# Reading a minibinder's interface with ArdA

A tryptophan, the largest of the side chains, sits on a strand at this binding site, in the company of tyrosines and many acidic residues. The target is the antirestriction protein ArdA from an unclassified Butyrivibrio, possibly a single domain of it.

Target sequence: MRKHKIKAIINPLEGIILDDKKILLGMSKSEVISLLGNADIWENCYYYFDSDLAIDFDESDKVQFIDFLGGKNGCIEPYIYGMAAFDSNADDLVEVLKSHNNDRIDYDESGYAYNINEISIGISRESTPEGVQRDIEEMKADGEYDQDYVDSELELARHWATIGMGSPNYYG

Starting binder, 74 residues: MPFADMTPREQRHRFHRFAELLRRLRRLEFRLEDKSGDMTPTERERLEERFERVKDRFEEEFGEDFDELLEELR

The predicted pose of the binder on its target:
Amino acid sequence: MRKHKIKAIINPLEGIILDDKKILLGMSKSEVISLLGNADIWENCYYYFDSDLAIDFDESDKVQFIDFLGGKNGCIEPYIYGMAAFDSNADDLVEVLKSHNNDRIDYDESGYAYNINEISIGISRESTPEGVQRDIEEMKADGEYDQDYVDSELELARHWATIGMGSPNYYG
Amino acid sequence: MPFADMTPREQRHRFHRFAELLRRLRRLEFRLEDKSGDMTPTERERLEERFERVKDRFEEEFGEDFDELLEELR
């Protein structure tokens, strides 16, 4: 069941709009607290909304990366280039991101994570189509095929679970 | 390749990868620690499997023990 979600807009290389609040790259910790309130703090990262939003800081304590961690079922619905980052099909999001990066992916963790360096965007998911195919073959060989598992893993493979945005050259 | 042998650009990329995987693990652990009772046993088992996959990738790439790191931060 879908609940009330906070709408966010990712403006690559600049910041985000969360509802009506602008959180910008280069903001200080006190500016972030002024906008979002006290954070749950872990490893120099500020967490908000049940850890569905993380804000990371550089060596000067300025915002360098903003990470949406909640996926399709989290509290926040981020958009980038007019596309829903989590609700859209995983391949469709990748094609839009690549179109802003000379049709390239700059880093690929076996389909689980991609970096798009020119716009400093990172995405990740918890399953991949190739991983699900291997799981299917193993389950059939073992005689322990579980259709509900396969359906769940395919859903995870079709939708990104995280999207984050960094300062210029964050990935290099 | 050992961290000290990387170029500055490679070191930055690896550091950002570390931070990203760590945040993913923390979020998944947050969900697993939820005692609300809304999650079925099957849903919990699947979430645990996803956590283990991400943890295995973290430990393979960085050689760090994530459970030990979490205990230091608690």

The binder meets the target with two helices, the first lying across strand residues such as the target's W42 and Y47. All structures and outcomes here come from computation, and none has been measured. Each variant is compared with the reference, the best design so far.

## Helix 1 near the target's S51 and W42

True or false: the R27H variant binds less tightly than the reference? False; it is predicted to bind more tightly. In helix 1, the binder's R27 lies against the target's S51 and L69 and forms a salt bridge with D52. Histidine keeps the first pair of neighbors and trades the bridge for a hydrogen bond to the L69 backbone. A compact polar ring may fit here better than a long, flexible cation. R27H is carried forward.

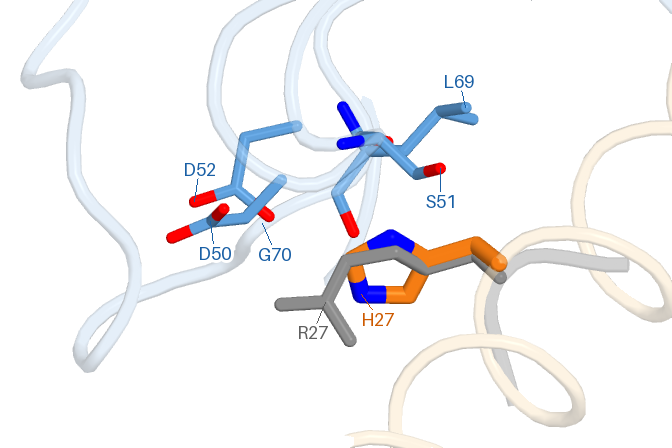
R27H near the target's S51, D52 and L69, with the old side chain gray, the new one orange and target residues blue. Each close-up shows one of several predicted models, with close polar atoms joined by dashes; the text goes by what most predictions agree on, which may be fewer bonds.

True or false: R26V, one position earlier, would favor binding? False; it is predicted to disfavor it. Valine still touches the target's W42 and Y47, but cannot replace arginine's salt bridge with D40. That loss probably outweighs the contacts gained farther along the helix. The reference stays.

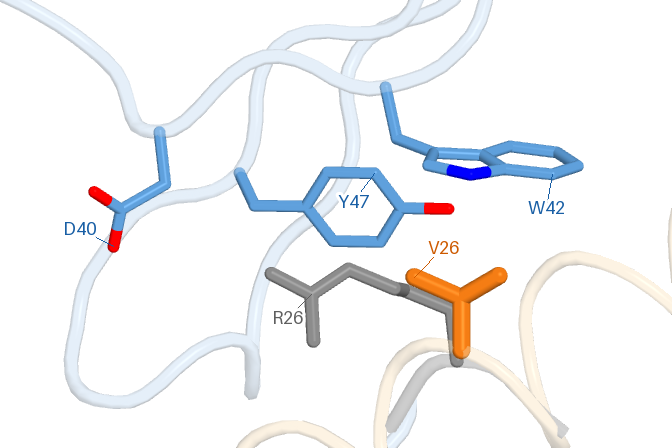
R26V beside the target's D40, W42 and Y47.

## Helix 1's midpoint and helix 2

Does combining E20G in helix 1 with R46K and L70I in helix 2 reduce affinity? Yes, the predicted drop is large. In the reference, the binder's E20 hydrogen-bonds to the target's Y171, R46 rests on Y149, and L70 grazes E43. The variant cannot be placed reliably, so its contacts are unknown. Glycine can destabilize a helix, but no single mutation can be blamed.

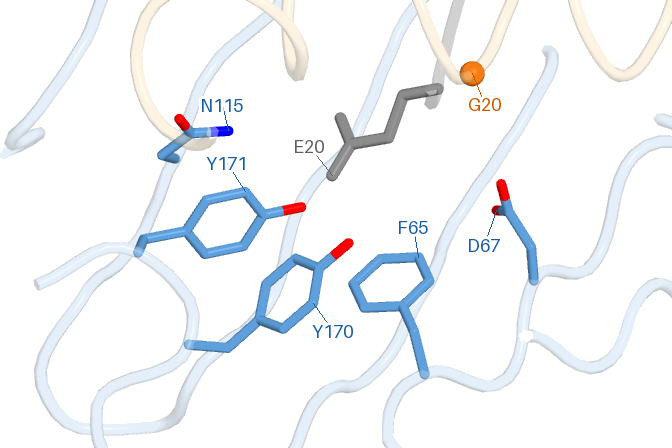
E20G laid onto the earlier design's pose, near the target's D67, Y170 and Y171.

Could E49F, in helix 2, boost binding? No, predicted binding stays about level. Glutamate only brushes the target's Y149, whereas phenylalanine settles against it. This aromatic contact apparently adds little, and it is not kept.

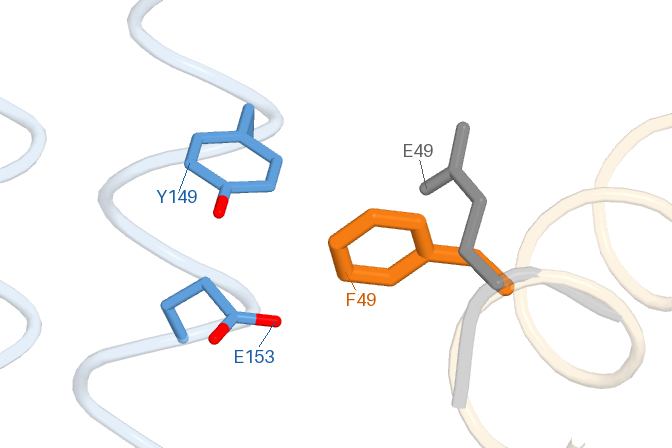
E49F with the target's Y149 and E153.

What do R24D in helix 1 and R50L and L70T in helix 2 do to the complex? They weaken it greatly in the prediction. The binder's R24 rests on the target's T162, while the new aspartate puts negative charge near D67. Leucine at 50 gives up a salt bridge with E126 and contact with L156, and threonine at 70 has no stable partner. The pose shifts. Removing positive charge from an acidic interface plausibly hurts, though the effects cannot be separated.

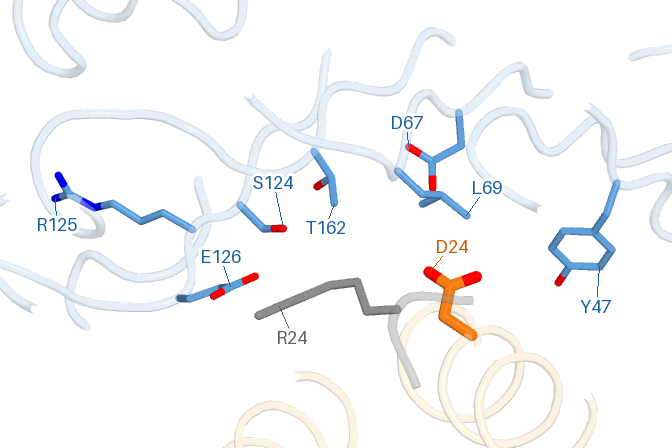
R24D near the target's D67, L69 and T162.

True or false: the E20V variant binds less tightly than the reference? False; predicted binding is roughly equal. Valine gives up the hydrogen bond to the target's Y171 and only skims D67, S124 and T162. Meanwhile the binder's R12 picks up contact with Y171, which may compensate. The reference is unchanged.

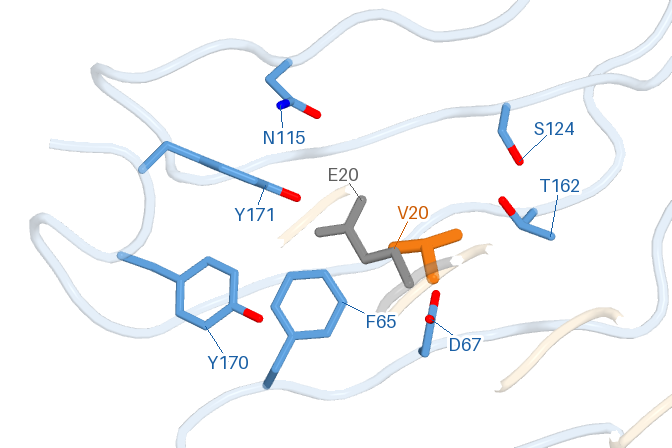
E20V among the target's D67, S124, T162 and Y171.

True or false: E20K, F30L and R46K together would favor binding? False; they are predicted to disfavor it strongly. The binder adopts a different pose. Its K20 pairs with the target's E153, replacing the link to Y171. L30 loses phenylalanine's hold on D50 and S51, and position 46 moves from Y149 to D142. A new salt bridge means little if the rest of the interface is displaced.

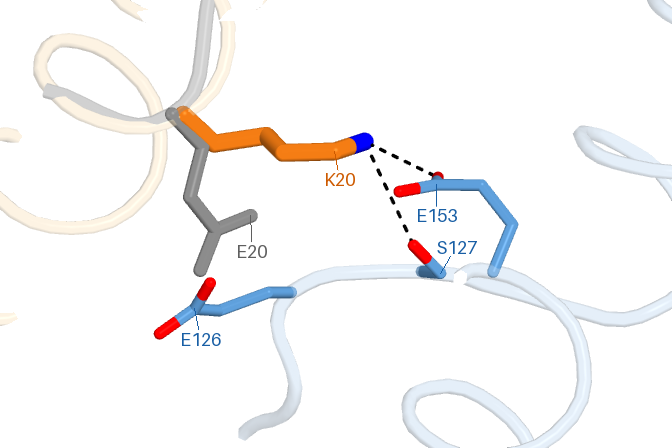
E20K near the target's E126, S127 and E153, with the old binder laid onto the new pose.

Does combining E20D, R24L and R46Y reduce affinity? No, it raises the predicted affinity. In a shifted pose, the binder's L24 keeps contact with the target's T162 and adds L69, a natural partner for a nonpolar side chain. Y46 leans on N73 in place of Y149. D20 loses Y171 and sits near the like-charged D67, and the binder's R26 loses its bridge to D40. The leucine is a tempting explanation, but no variant isolates it. All three mutations join R27H in the reference.

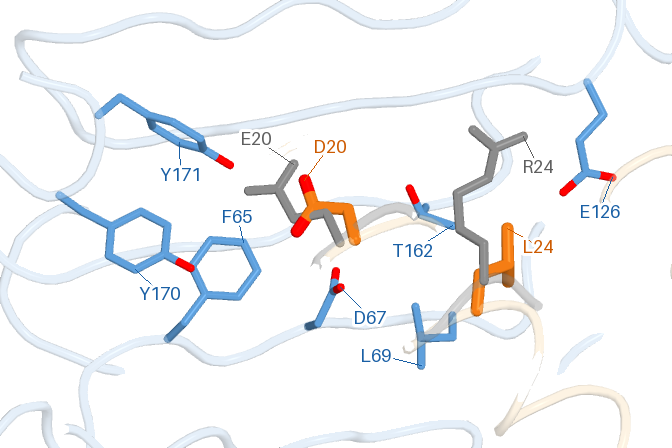
R24L and E20D near the target's D67, L69, T162 and Y171.

## Around the target's tyrosines and N73

Could R17M, in helix 1, boost binding? No, it is predicted to reduce it sharply. The binder's R17 lies along the target's Y107 and A113, and methionine keeps only Y107. Farther away, the binder's R23 loses its contacts with Y47 and A54, though it regains a bridge to D56. Arginine's reach and charge may help seat the whole helix, so R17 stays.

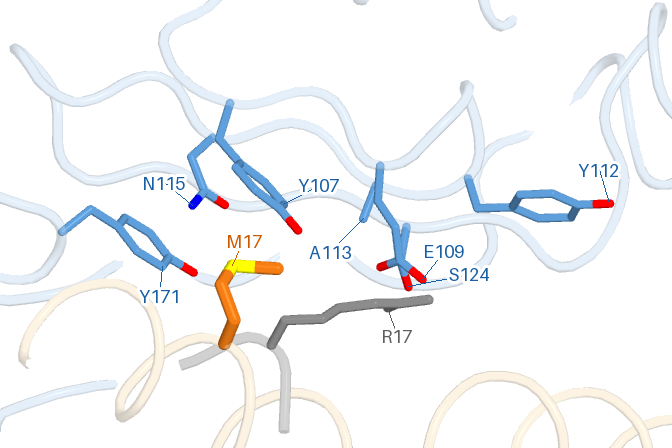
R17M beside the target's Y107, E109 and A113.

What does the neighboring H16K do to the complex? Nothing notable in the prediction. Histidine hydrogen-bonds to the backbone and side chain of the target's Y170. Lysine drops those bonds but still lies against Y170 and Y171, suggesting that covering the rings is enough. H16 remains.

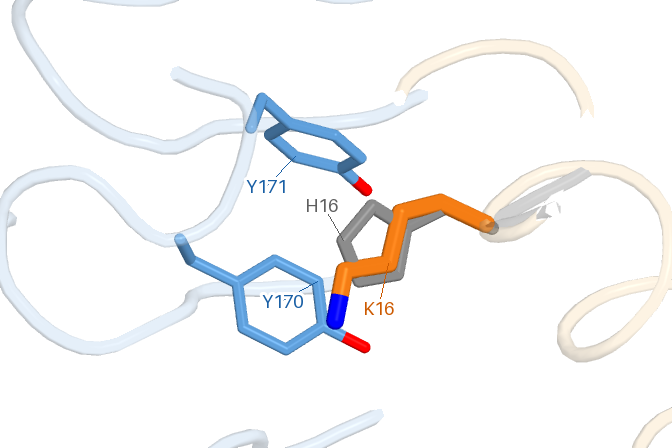
H16K against the target's Y170 and Y171.

True or false: R26V, made on the present reference, binds less tightly? False; predicted binding is roughly equal. Both side chains touch the target's W42 and Y47, and arginine now has no bridge to D40 to lose. That probably explains why the same mutation was costly earlier: its price depends on the pose. R26 is retained.

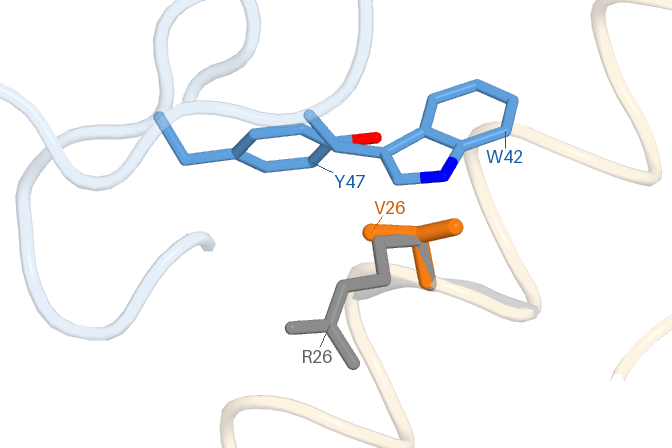
R26V against the target's W42 and Y47.

True or false: Y46K, in helix 2, would favor binding? False; predicted binding is essentially unaffected. Tyrosine touches the target's N73, while lysine finds no lasting partner, so that contact seems dispensable. Lysine's presence in two earlier, much weaker variants is therefore poor evidence against it. Y46 stays.

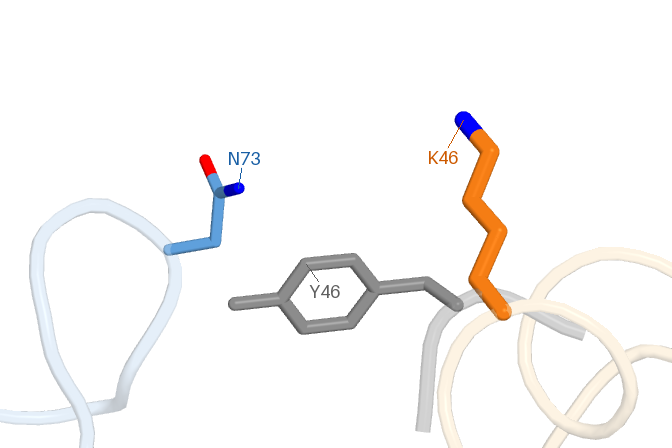
Y46K near the target's N73.

## The ends of helix 1 and the target's E109

Does combining R12H and F30L in helix 1 with E61K in helix 2 reduce affinity? Yes, the computed loss is large. Position 12 switches its hydrogen bond from the target's N169 backbone to that of Y170. Leucine at 30 keeps Y47 and S51 but loses D40. K61 turns a repulsion with E109 into a salt bridge, while the binder's R14 loses its own bridge to E109 and K35 loses D40. Fixing one charge clash does not rescue the set, and the cause remains uncertain.

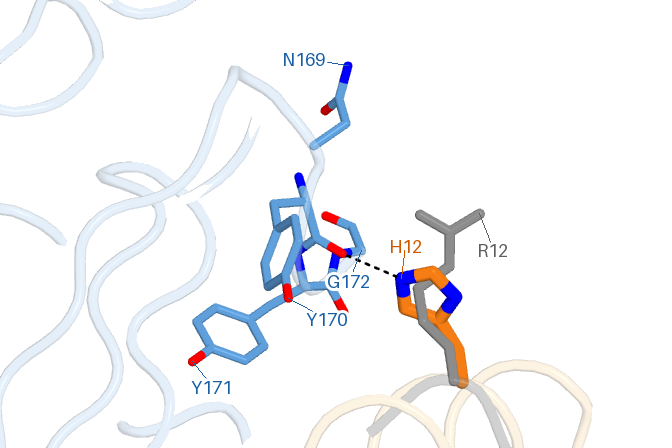
R12H beside the target's N169, Y170 and Y171.

Could R14A and R17Y in helix 1, with R57Y in helix 2, boost binding? No, predicted binding falls steeply. Alanine removes the salt bridge to the target's E109. The binder's Y17 touches E109 and A113 but leaves Y107, and Y57 loses arginine's hydrogen bond and contact with Y112. The binder's R23 also slips from Y47, A54 and D67. This echoes R17M, although any of the lost arginines may contribute.

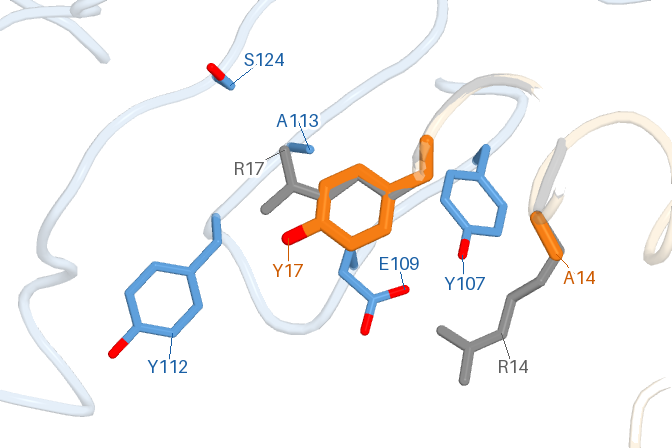
R17Y and R14A near the target's Y107, E109 and A113.

What do R12M and R31H in helix 1, with R57V in helix 2, do to the complex? They weaken it greatly in the prediction. Methionine stays against the target's Y171 but cannot keep the hydrogen bond to N169. H31 exchanges a salt bridge with D52 for hydrogen bonds to D52 and the D50 backbone, and escapes the like-charged R2. Valine at 57 loses Y112. That loss recurs from the previous variant, which makes it a suspect without isolating it.

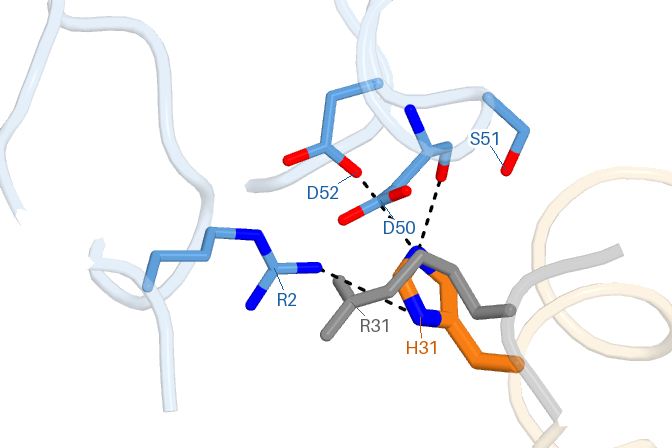
R31H among the target's R2, D50, S51 and D52.

True or false: the R9T variant binds less tightly than the reference? False; predicted binding is roughly equal. Early in helix 1, arginine forms a salt bridge with the target's D106, and threonine makes no steady contact. A bridge at the rim may be worth little because water competes for both charges. R9 is kept.

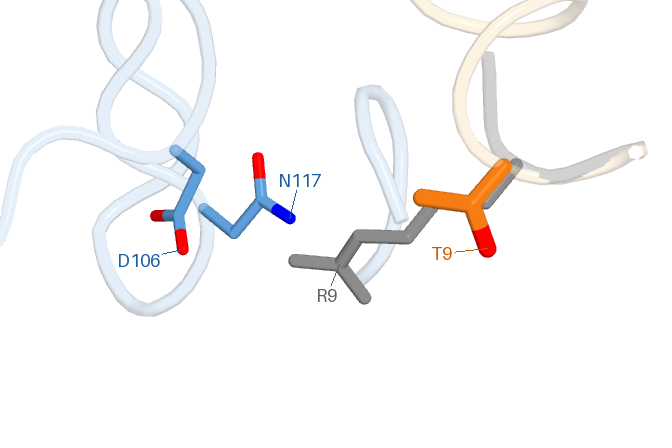
R9T near the target's D106 and N117.

## What this target wants

The best design carries E20D, R24L, R27H and R46Y. Its interface is modelled with confidence, and its predicted binding is far better than the starting binder's.

Final sequence: MPFADMTPREQRHRFHRFADLLRLLRHLEFRLEDKSGDMTPTEREYLEERFERVKDRFEEEFGEDFDELLEELR

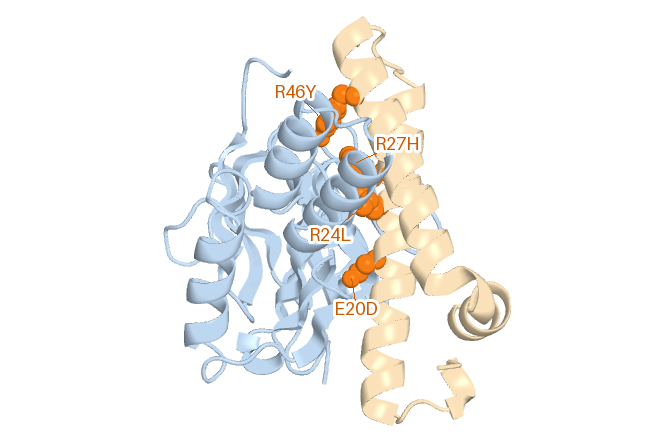
The final complex, with the target pale blue, the binder pale orange and side chains that differ from the start as orange spheres.

The predictions favor an interface carried by helix 1. The clearest preferences are arginine at binder position 17, against the target's Y107 and A113, and histidine at 27, bonding to the L69 backbone. The binder's R23, never mutated, reaches among the target's Y47, F65 and D67, and often loses contacts in much weaker variants. Leucine at 24, phenylalanine at 30 and arginine at 57 look worth keeping, though their evidence comes only from combined mutations.

Binder positions 9, 16, 46 and 49 tolerate the single replacements tried, as does 20 with valine. Position 26 seems to need positive charge only when it reaches the target's D40. The predictions argue against replacing R17, stripping several arginines from this acidic interface at once, or trusting a new salt bridge without checking what moves around it.